Minibinder variants against a Bacillaceae single-stranded DNA-binding protein

Target, single-stranded DNA-binding protein from Bacillaceae: MGDINRCIVSGRLVKNPTLYYIERNNEQVAVCQFSIASDRGHRKNPNYIDIVVWREYGESCANHLVAGQEVTVDGKIVTRFRIDNGKNIKITELHAEEVKFGQKPKNESK

Starting binder: GMSLREKFEEIMEEVIREAEREGYRLLPNAREEMENFVSSFLTFEEEYGDSNRSEESVLRDFRRSFKFFLRYYIERR

The predicted pose of the binder on its target:
Amino acid sequence: MGDINRCIVSGRLVKNPTLYYIERNNEQVAVCQFSIASDRGHRKNPNYIDIVVWREYGESCANHLVAGQEVTVDGKIVTRFRIDNGKNIKITELHAEEVKFGQKPKNESK
Amino acid sequence: GMSLREKFEEIMEEVIREAEREGYRLLPNAREEMENFVSSFLTFEEEYGDSNRSEESVLRDFRRSFKFFLRYYIERR
């Protein structure tokens, strides 16, 4: 049990999701990543929030969500680092426990 | 031998050739997005992957990940 960590946001996918497979605990595990633009109301620029969805739920998100689609995401904030030109860059991601699929973009006659 | 990145590139070209044989072609921005994909795959793999994972498993996982990626960057001829 750790500290309280809960985040619920909604927005629209910036791009189609990306799906990666990696080895964890000697198993091939899926991890889906996408970003949402979350409207701040009175401001011009949205909040851009990176979302991660693990395992079979992540595969479902990757196969069904498309750029521009509305979602509501409920999960926990997790940070990690990557190296960019020798400098550590902190990455903050919302690891989803639930993703509610909303309306698809109107220009996608699909 | 070949470096890991060279092996990734070989895998990507194999998968692209397979798609081309099935009647698809790359979208104009695909090559640029492939560079971003490779970088992103590596950061997730390094952060979340098993520390003792074999090169064989990394290449298998990369191939599967790239096949998914390519779905968004190809079109029928």

All structures and binding changes here are predicted by a model, and none is measured.

1. The first variant makes S40D and F44V in the starting binder, the initial reference. Both old residues, in helix 2, touch target Tyr20, and Phe44 also reaches target Val31, Gln33 and Val52. The variant comes out far behind in the prediction. Neither new residue keeps a steady contact, and the binder shifts. Shrinking the ring and placing a charge beside a largely nonpolar patch could each be responsible.

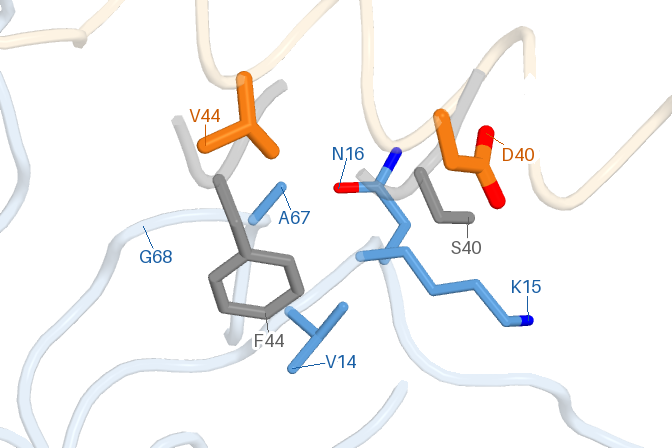
F44V and S40D near target Val14, Lys15 and Asn16, with the old binder overlaid on the new pose (old side chains gray, new orange, target blue). Here and below, any dashes link polar atoms that lie close in one sampled model; a bond that most other predictions lack is treated as absent in the text.

2. F44V is paired with Y48S and D50Q. Binder Phe44 covers the Tyr20 patch, Tyr48 lies against target Arg24, Trp54, Arg80 and His95, and loop residue Asp50 hydrogen-bonds to the target backbone at Glu23, Asn25 and Asn26. This ranks far worse, with no reliable placement. Losing two rings probably removes much of the packing.

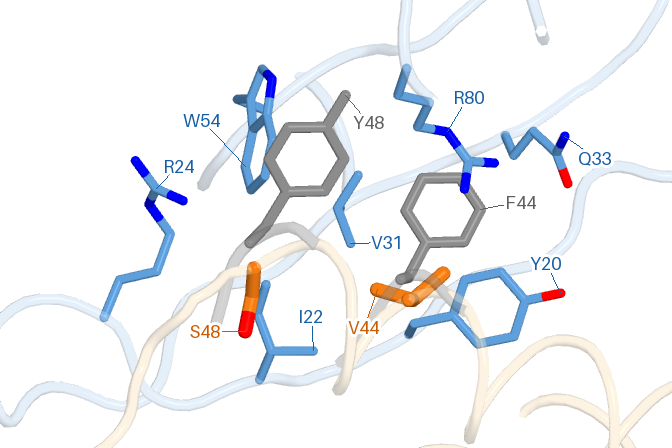
F44V and Y48S overlaid on the reference pose, with target Tyr20, Trp54 and Arg80.

3. F41Y, E47Q and R53K change residues touching target Tyr20, Arg80 and Glu23, respectively. The variant ranks much lower, and the model cannot dock it with confidence. The contacts do not explain why such conservative edits cost so much.

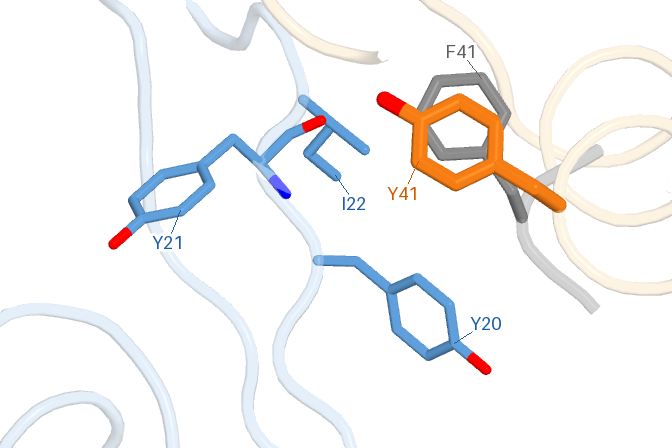
F41Y overlaid on the reference pose, with target Tyr20, Tyr21 and Ile22.

4. Next come T43R and S57K. Binder Thr43 grazes target Arg80 and Arg82, while Ser57, in helix 3, hydrogen-bonds to target Glu23. The result falls far behind in the prediction, its pose uncertain. Lysine could pair with glutamate, but may be too long for a site that suits serine.

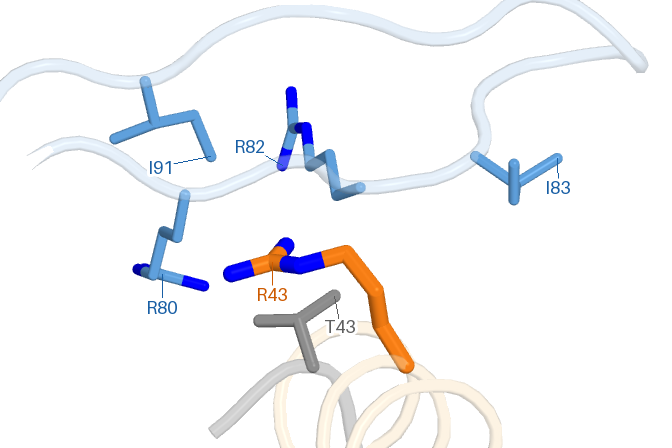
T43R overlaid on the reference pose, with target Arg80 and Arg82.

5. E45K and D61Y replace two acids. Binder Glu45 touches target Ile22; Asp61 rests against target Tyr21, Ile22 and Gln28, hydrogen-bonding to Gln28 and the Glu23 backbone. The variant ranks far lower and finds no dependable pose. Tyrosine may be unable to reproduce aspartate's short-range bonds, though the charge reversal could also matter.

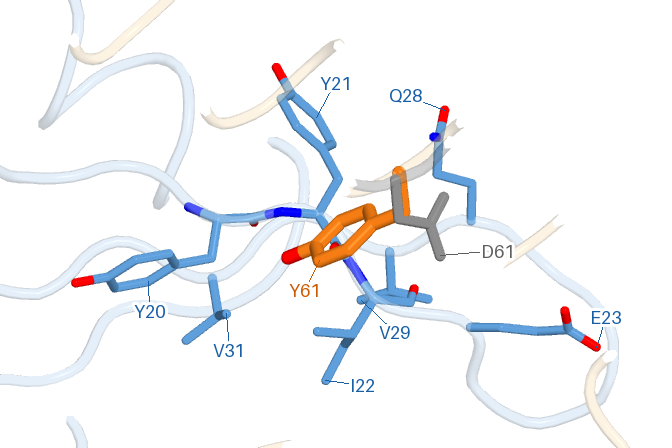
D61Y overlaid on the reference pose, with target Tyr21, Glu23 and Gln28.

6. This variant combines Y48D, S65I and R71Y. Binder Tyr48 packs around target Trp54, Ser65 hydrogen-bonds to the target's Tyr21 backbone, and Arg71 to target Asn63. It ranks much worse, and its placement is unresolved. Aspartate offers little packing surface and isoleucine has no hydroxyl, so several losses may add up.

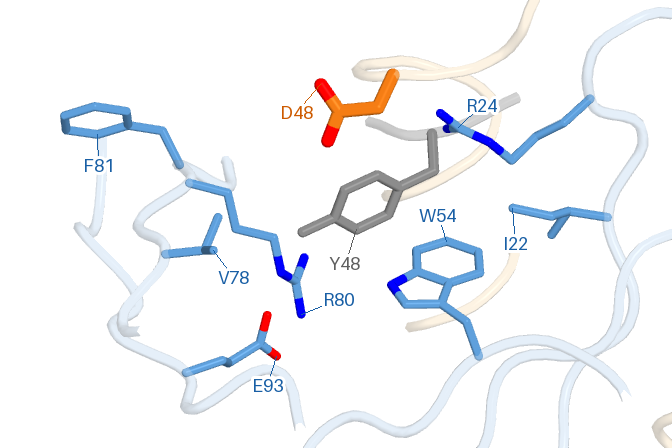
Y48D overlaid on the reference pose, with target Arg24, Trp54 and Arg80.

7. E33K and S65G alter a salt bridge to target Lys15 and the serine bonded to the target's Tyr21 backbone. The prediction puts the pair far behind, without a trustworthy pose. Lysine may repel Lys15, while glycine gives up the hydroxyl and could loosen helix 3.

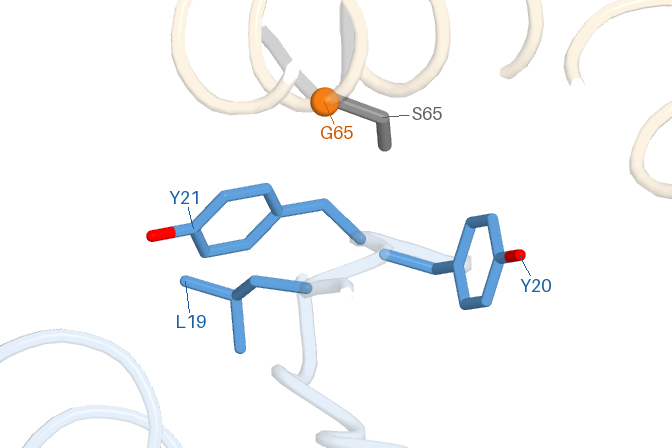
S65G overlaid on the reference pose, with target Leu19, Tyr20 and Tyr21.

8. F41I and R53K change binder contacts with target Tyr20 and Glu23. The variant ranks far worse and cannot be placed reliably. Sharing R53K with variant 3 makes that edit a suspect, but both variants also alter binder Phe41.

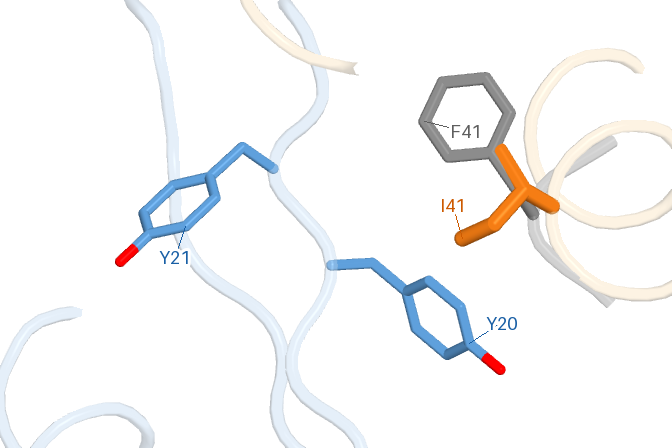
F41I overlaid on the reference pose, with target Tyr20 and Tyr21.

9. T43R appears with E45Y and Y72Q. Binder Thr43 skims target Arg80 and Arg82, Glu45 touches target Ile22, and Tyr72 meets target Asn16 and the Ala62 backbone. The variant comes out ahead in the prediction and becomes the reference. Arg43 lies against target Arg82 despite their like charges, and Gln72 bonds to the target's Pro17 backbone. Tyr45 covers target Ile22 and Glu23 and bonds to the Glu23 backbone, a plausible but unisolated source of the gain. Tolerance of Arg43 here points toward S57K as the problem in variant 4.

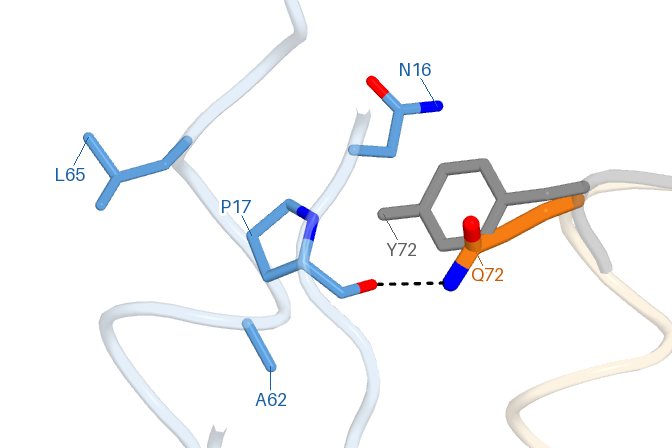
Y72Q with target Asn16, Pro17 and Ala62.

10. The edits are F44M and R53T. Binder Phe44 sits on target Tyr20, Val31 and Gln33, and Arg53 only brushes target Glu23. This ranks higher, and both edits carry forward. Met44 keeps all three partners and Thr53 settles against Glu23, although the binder loses contacts with target Lys15 and His95. Flexible methionine may fit the patch better, or the shorter loop residue may help.

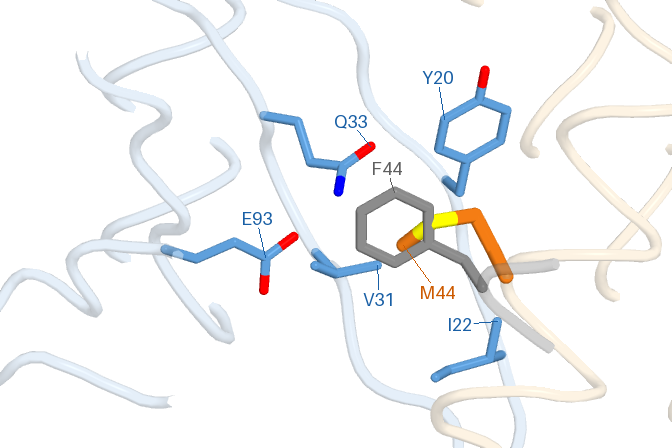
F44M with target Tyr20, Val31 and Gln33.

11. Y48F and D61A remove polar groups. Binder Tyr48 now hydrogen-bonds to target Arg80 and Glu93, and Asp61 to target Gln28 and the Glu23 backbone. The variant ranks lower. Phe48 still packs against target Trp54 and Arg80, but Ala61 touches only target Tyr21. The missing side-chain hydrogen bonds are the likely cost.

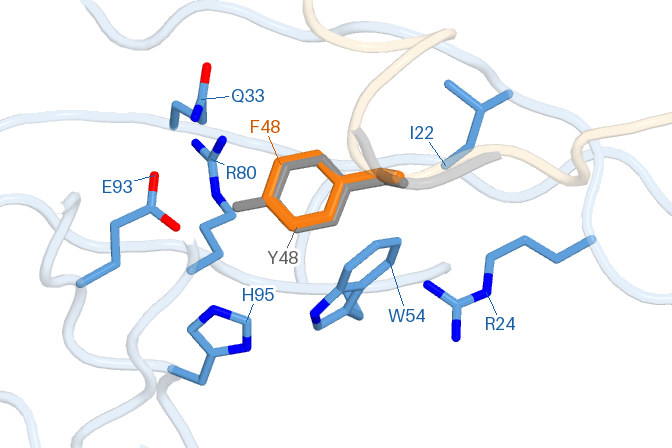
Y48F with target Trp54, Arg80 and Glu93.

12. G49A accompanies R64E. Binder Gly49 barely reaches target Ile22 and Glu23; Arg64 touches target Tyr21, bonds to Gln28 and forms a salt bridge with Glu59. The variant lands far behind in the prediction, with no convincing pose. Glu64 would probably repel Glu59, and alanine may strain the loop.

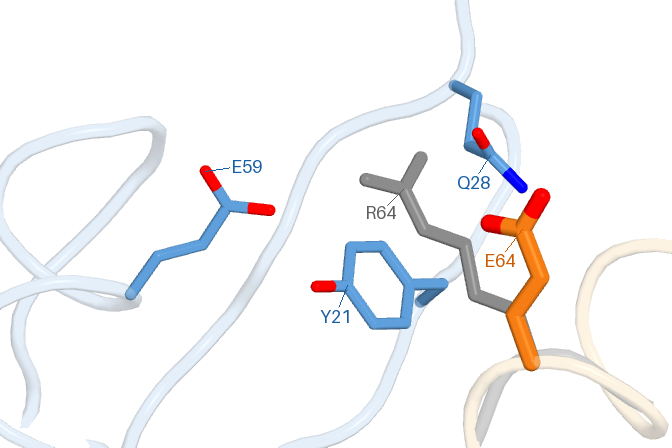
R64E overlaid on the reference pose, with target Tyr21, Gln28 and Glu59.

13. M44W and G49R enlarge the methionine on target Tyr20, Val31 and Gln33 and the glycine near target Glu23. The result ranks worse. Trp44 adds target Val52 and Arg49 hardly engages, while binder Tyr45 and Asp50 lose contacts with target Glu23 and Asn26, respectively. The added bulk may disturb these neighbors.

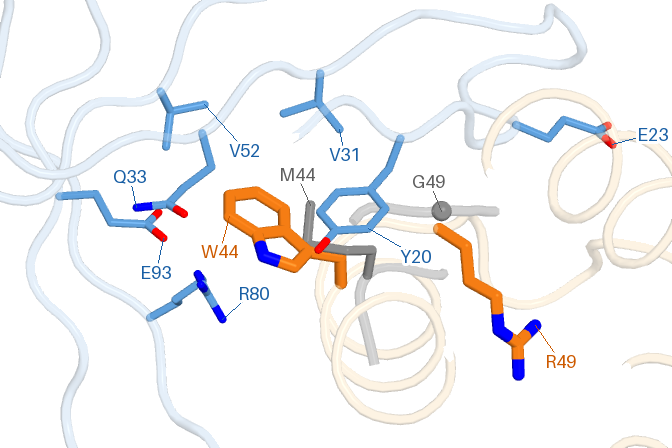
M44W and G49R with target Tyr20, Glu23 and Val52.

14. F37L and D50E change a ring on target Tyr20 and the aspartate bonded to the target's Asn25 and Asn26 backbone. The variant ranks much lower, its docking uncertain. Glutamate may overshoot those backbone groups, and leucine may cover Tyr20 less well.

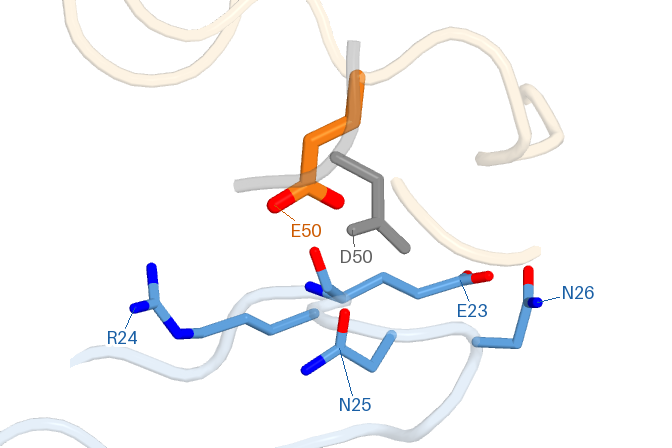
D50E overlaid on the reference pose, with target Arg24, Asn25 and Asn26.

15. E47R, Y48I and F68H go in together. Binder Glu47 forms a salt bridge with target Arg80, Tyr48 bonds to target Arg80 and Glu93, and Phe68 rests on target Leu19 and Ala62. The variant comes out behind in the prediction. Arg47 pairs with Glu93 but sits near positive Arg80; Ile48 touches target Ile22 and Trp54 without tyrosine's bonds. These costs may outweigh the new bond from His68 to target Asn63.

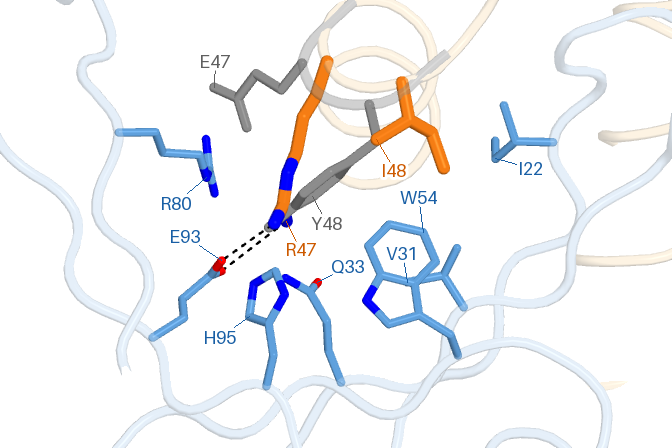
Y48I and E47R with target Trp54, Arg80 and Glu93.

16. F41V and Y45F alter binder Phe41, on target Tyr20, and Tyr45, on target Ile22 and Glu23. The variant ranks about level, and the reference stays. Val41 still touches Tyr20, while Phe45 keeps only Ile22. Apparently neither the ring at 41 nor the hydroxyl at 45 is essential.

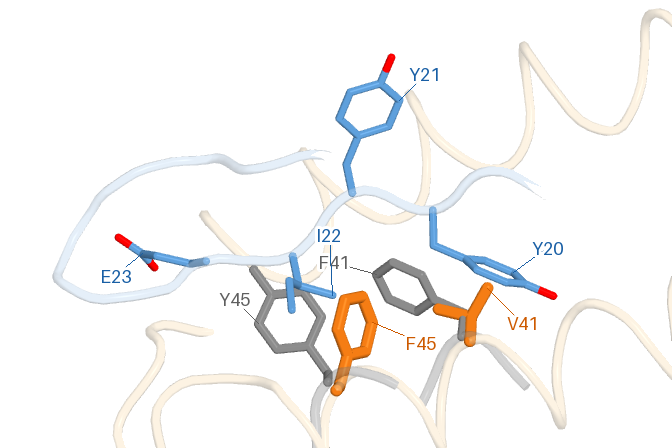
Y45F and F41V with target Tyr20, Ile22 and Glu23.

17. F37A, D61N and F68D change residues on target Tyr20, on the Tyr21 to Glu23 stretch and Gln28, and on Leu19 and Ala62, respectively. This ranks far worse. Ala37 has no steady partner, Asn61 loses the Glu23 backbone bond, and Asp68 keeps only Leu19. Thinner contact along both helices probably explains the drop.

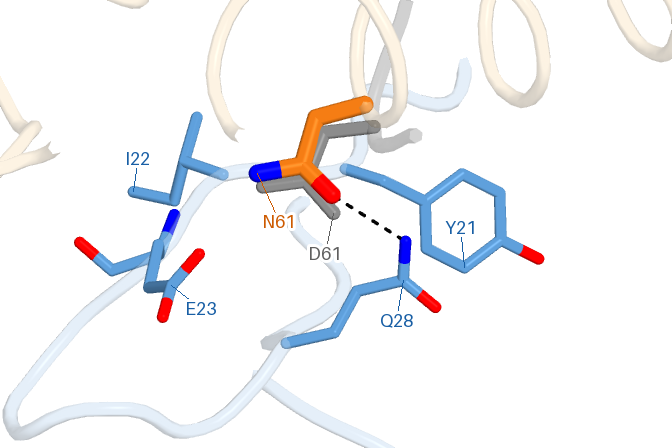
D61N with target Tyr21, Glu23 and Gln28.

18. T53R and D61Y replace the threonine touching target Glu23 and the aspartate bonded to its backbone and to target Gln28. The prediction leaves this variant far behind. Arg53 makes no lasting contact, and Tyr61 packs against target Tyr21, Ile22, Glu23 and Gln28 without hydrogen bonds. Packing seems a poor substitute for those bonds.

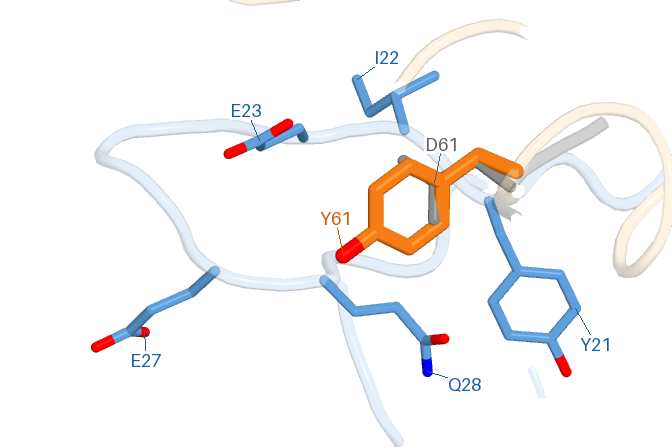
D61Y with target Tyr21, Glu23 and Gln28.

19. E47A is combined with F68H. Binder Glu47 touches target Arg80 and Arg82, pairing with the former, and Phe68 lies on target Leu19 and Ala62. The variant ranks better and becomes the reference. Ala47 still touches Arg80, so the salt bridge appears dispensable. His68 keeps both partners and takes over the bond to target Asn63 from binder Arg71, while binder Tyr48 regains target His95. A ring that also hydrogen-bonds may suit this site, though neither edit is tested alone.

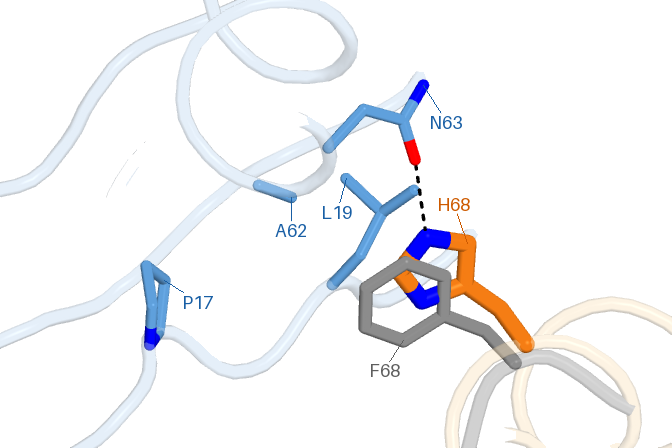
F68H with target Leu19, Ala62 and Asn63.

Variant 19 is the best overall, carrying T43R, F44M, E45Y, E47A, R53T, F68H and Y72Q. It ranks far higher than the start, with a confidently predicted interface.

Final binder: GMSLREKFEEIMEEVIREAEREGYRLLPNAREEMENFVSSFLRMYEAYGDSNTSEESVLRDFRRSFKHFLRQYIERR

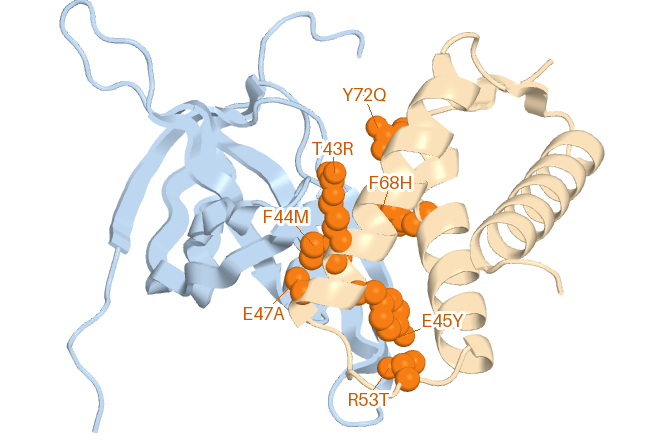
The final complex, with the target pale blue, the binder pale orange and changed side chains as orange spheres.

The predictions favor two binder helices gripping the target's strand around Tyr20 and Ile22, though combined edits make each preference an inference. In helix 2, they favor phenylalanine at 37, methionine or phenylalanine at 44, an aromatic at 45, and tyrosine at 48 to pack against target Trp54 and bond to Arg80 and Glu93. Position 41 can be smaller, and 47 needs no charge.

Around the target's Glu23 to Gln28 turn, they favor binder Gly49 and short polar residues: Asp50, Thr53, Ser57 and Asp61. Further along helix 3, binder Arg64 complements target Glu59, Ser65 bonds to the target's Tyr21 backbone, and His68 combines packing on target Leu19 with a bond to Asn63.

The predictions disfavor variants that shrink 37 or 44, strip the ring or hydroxyl from 48, add bulk at 49, 50 or 57, replace Asp61 or Ser65, or reverse the charge at 64.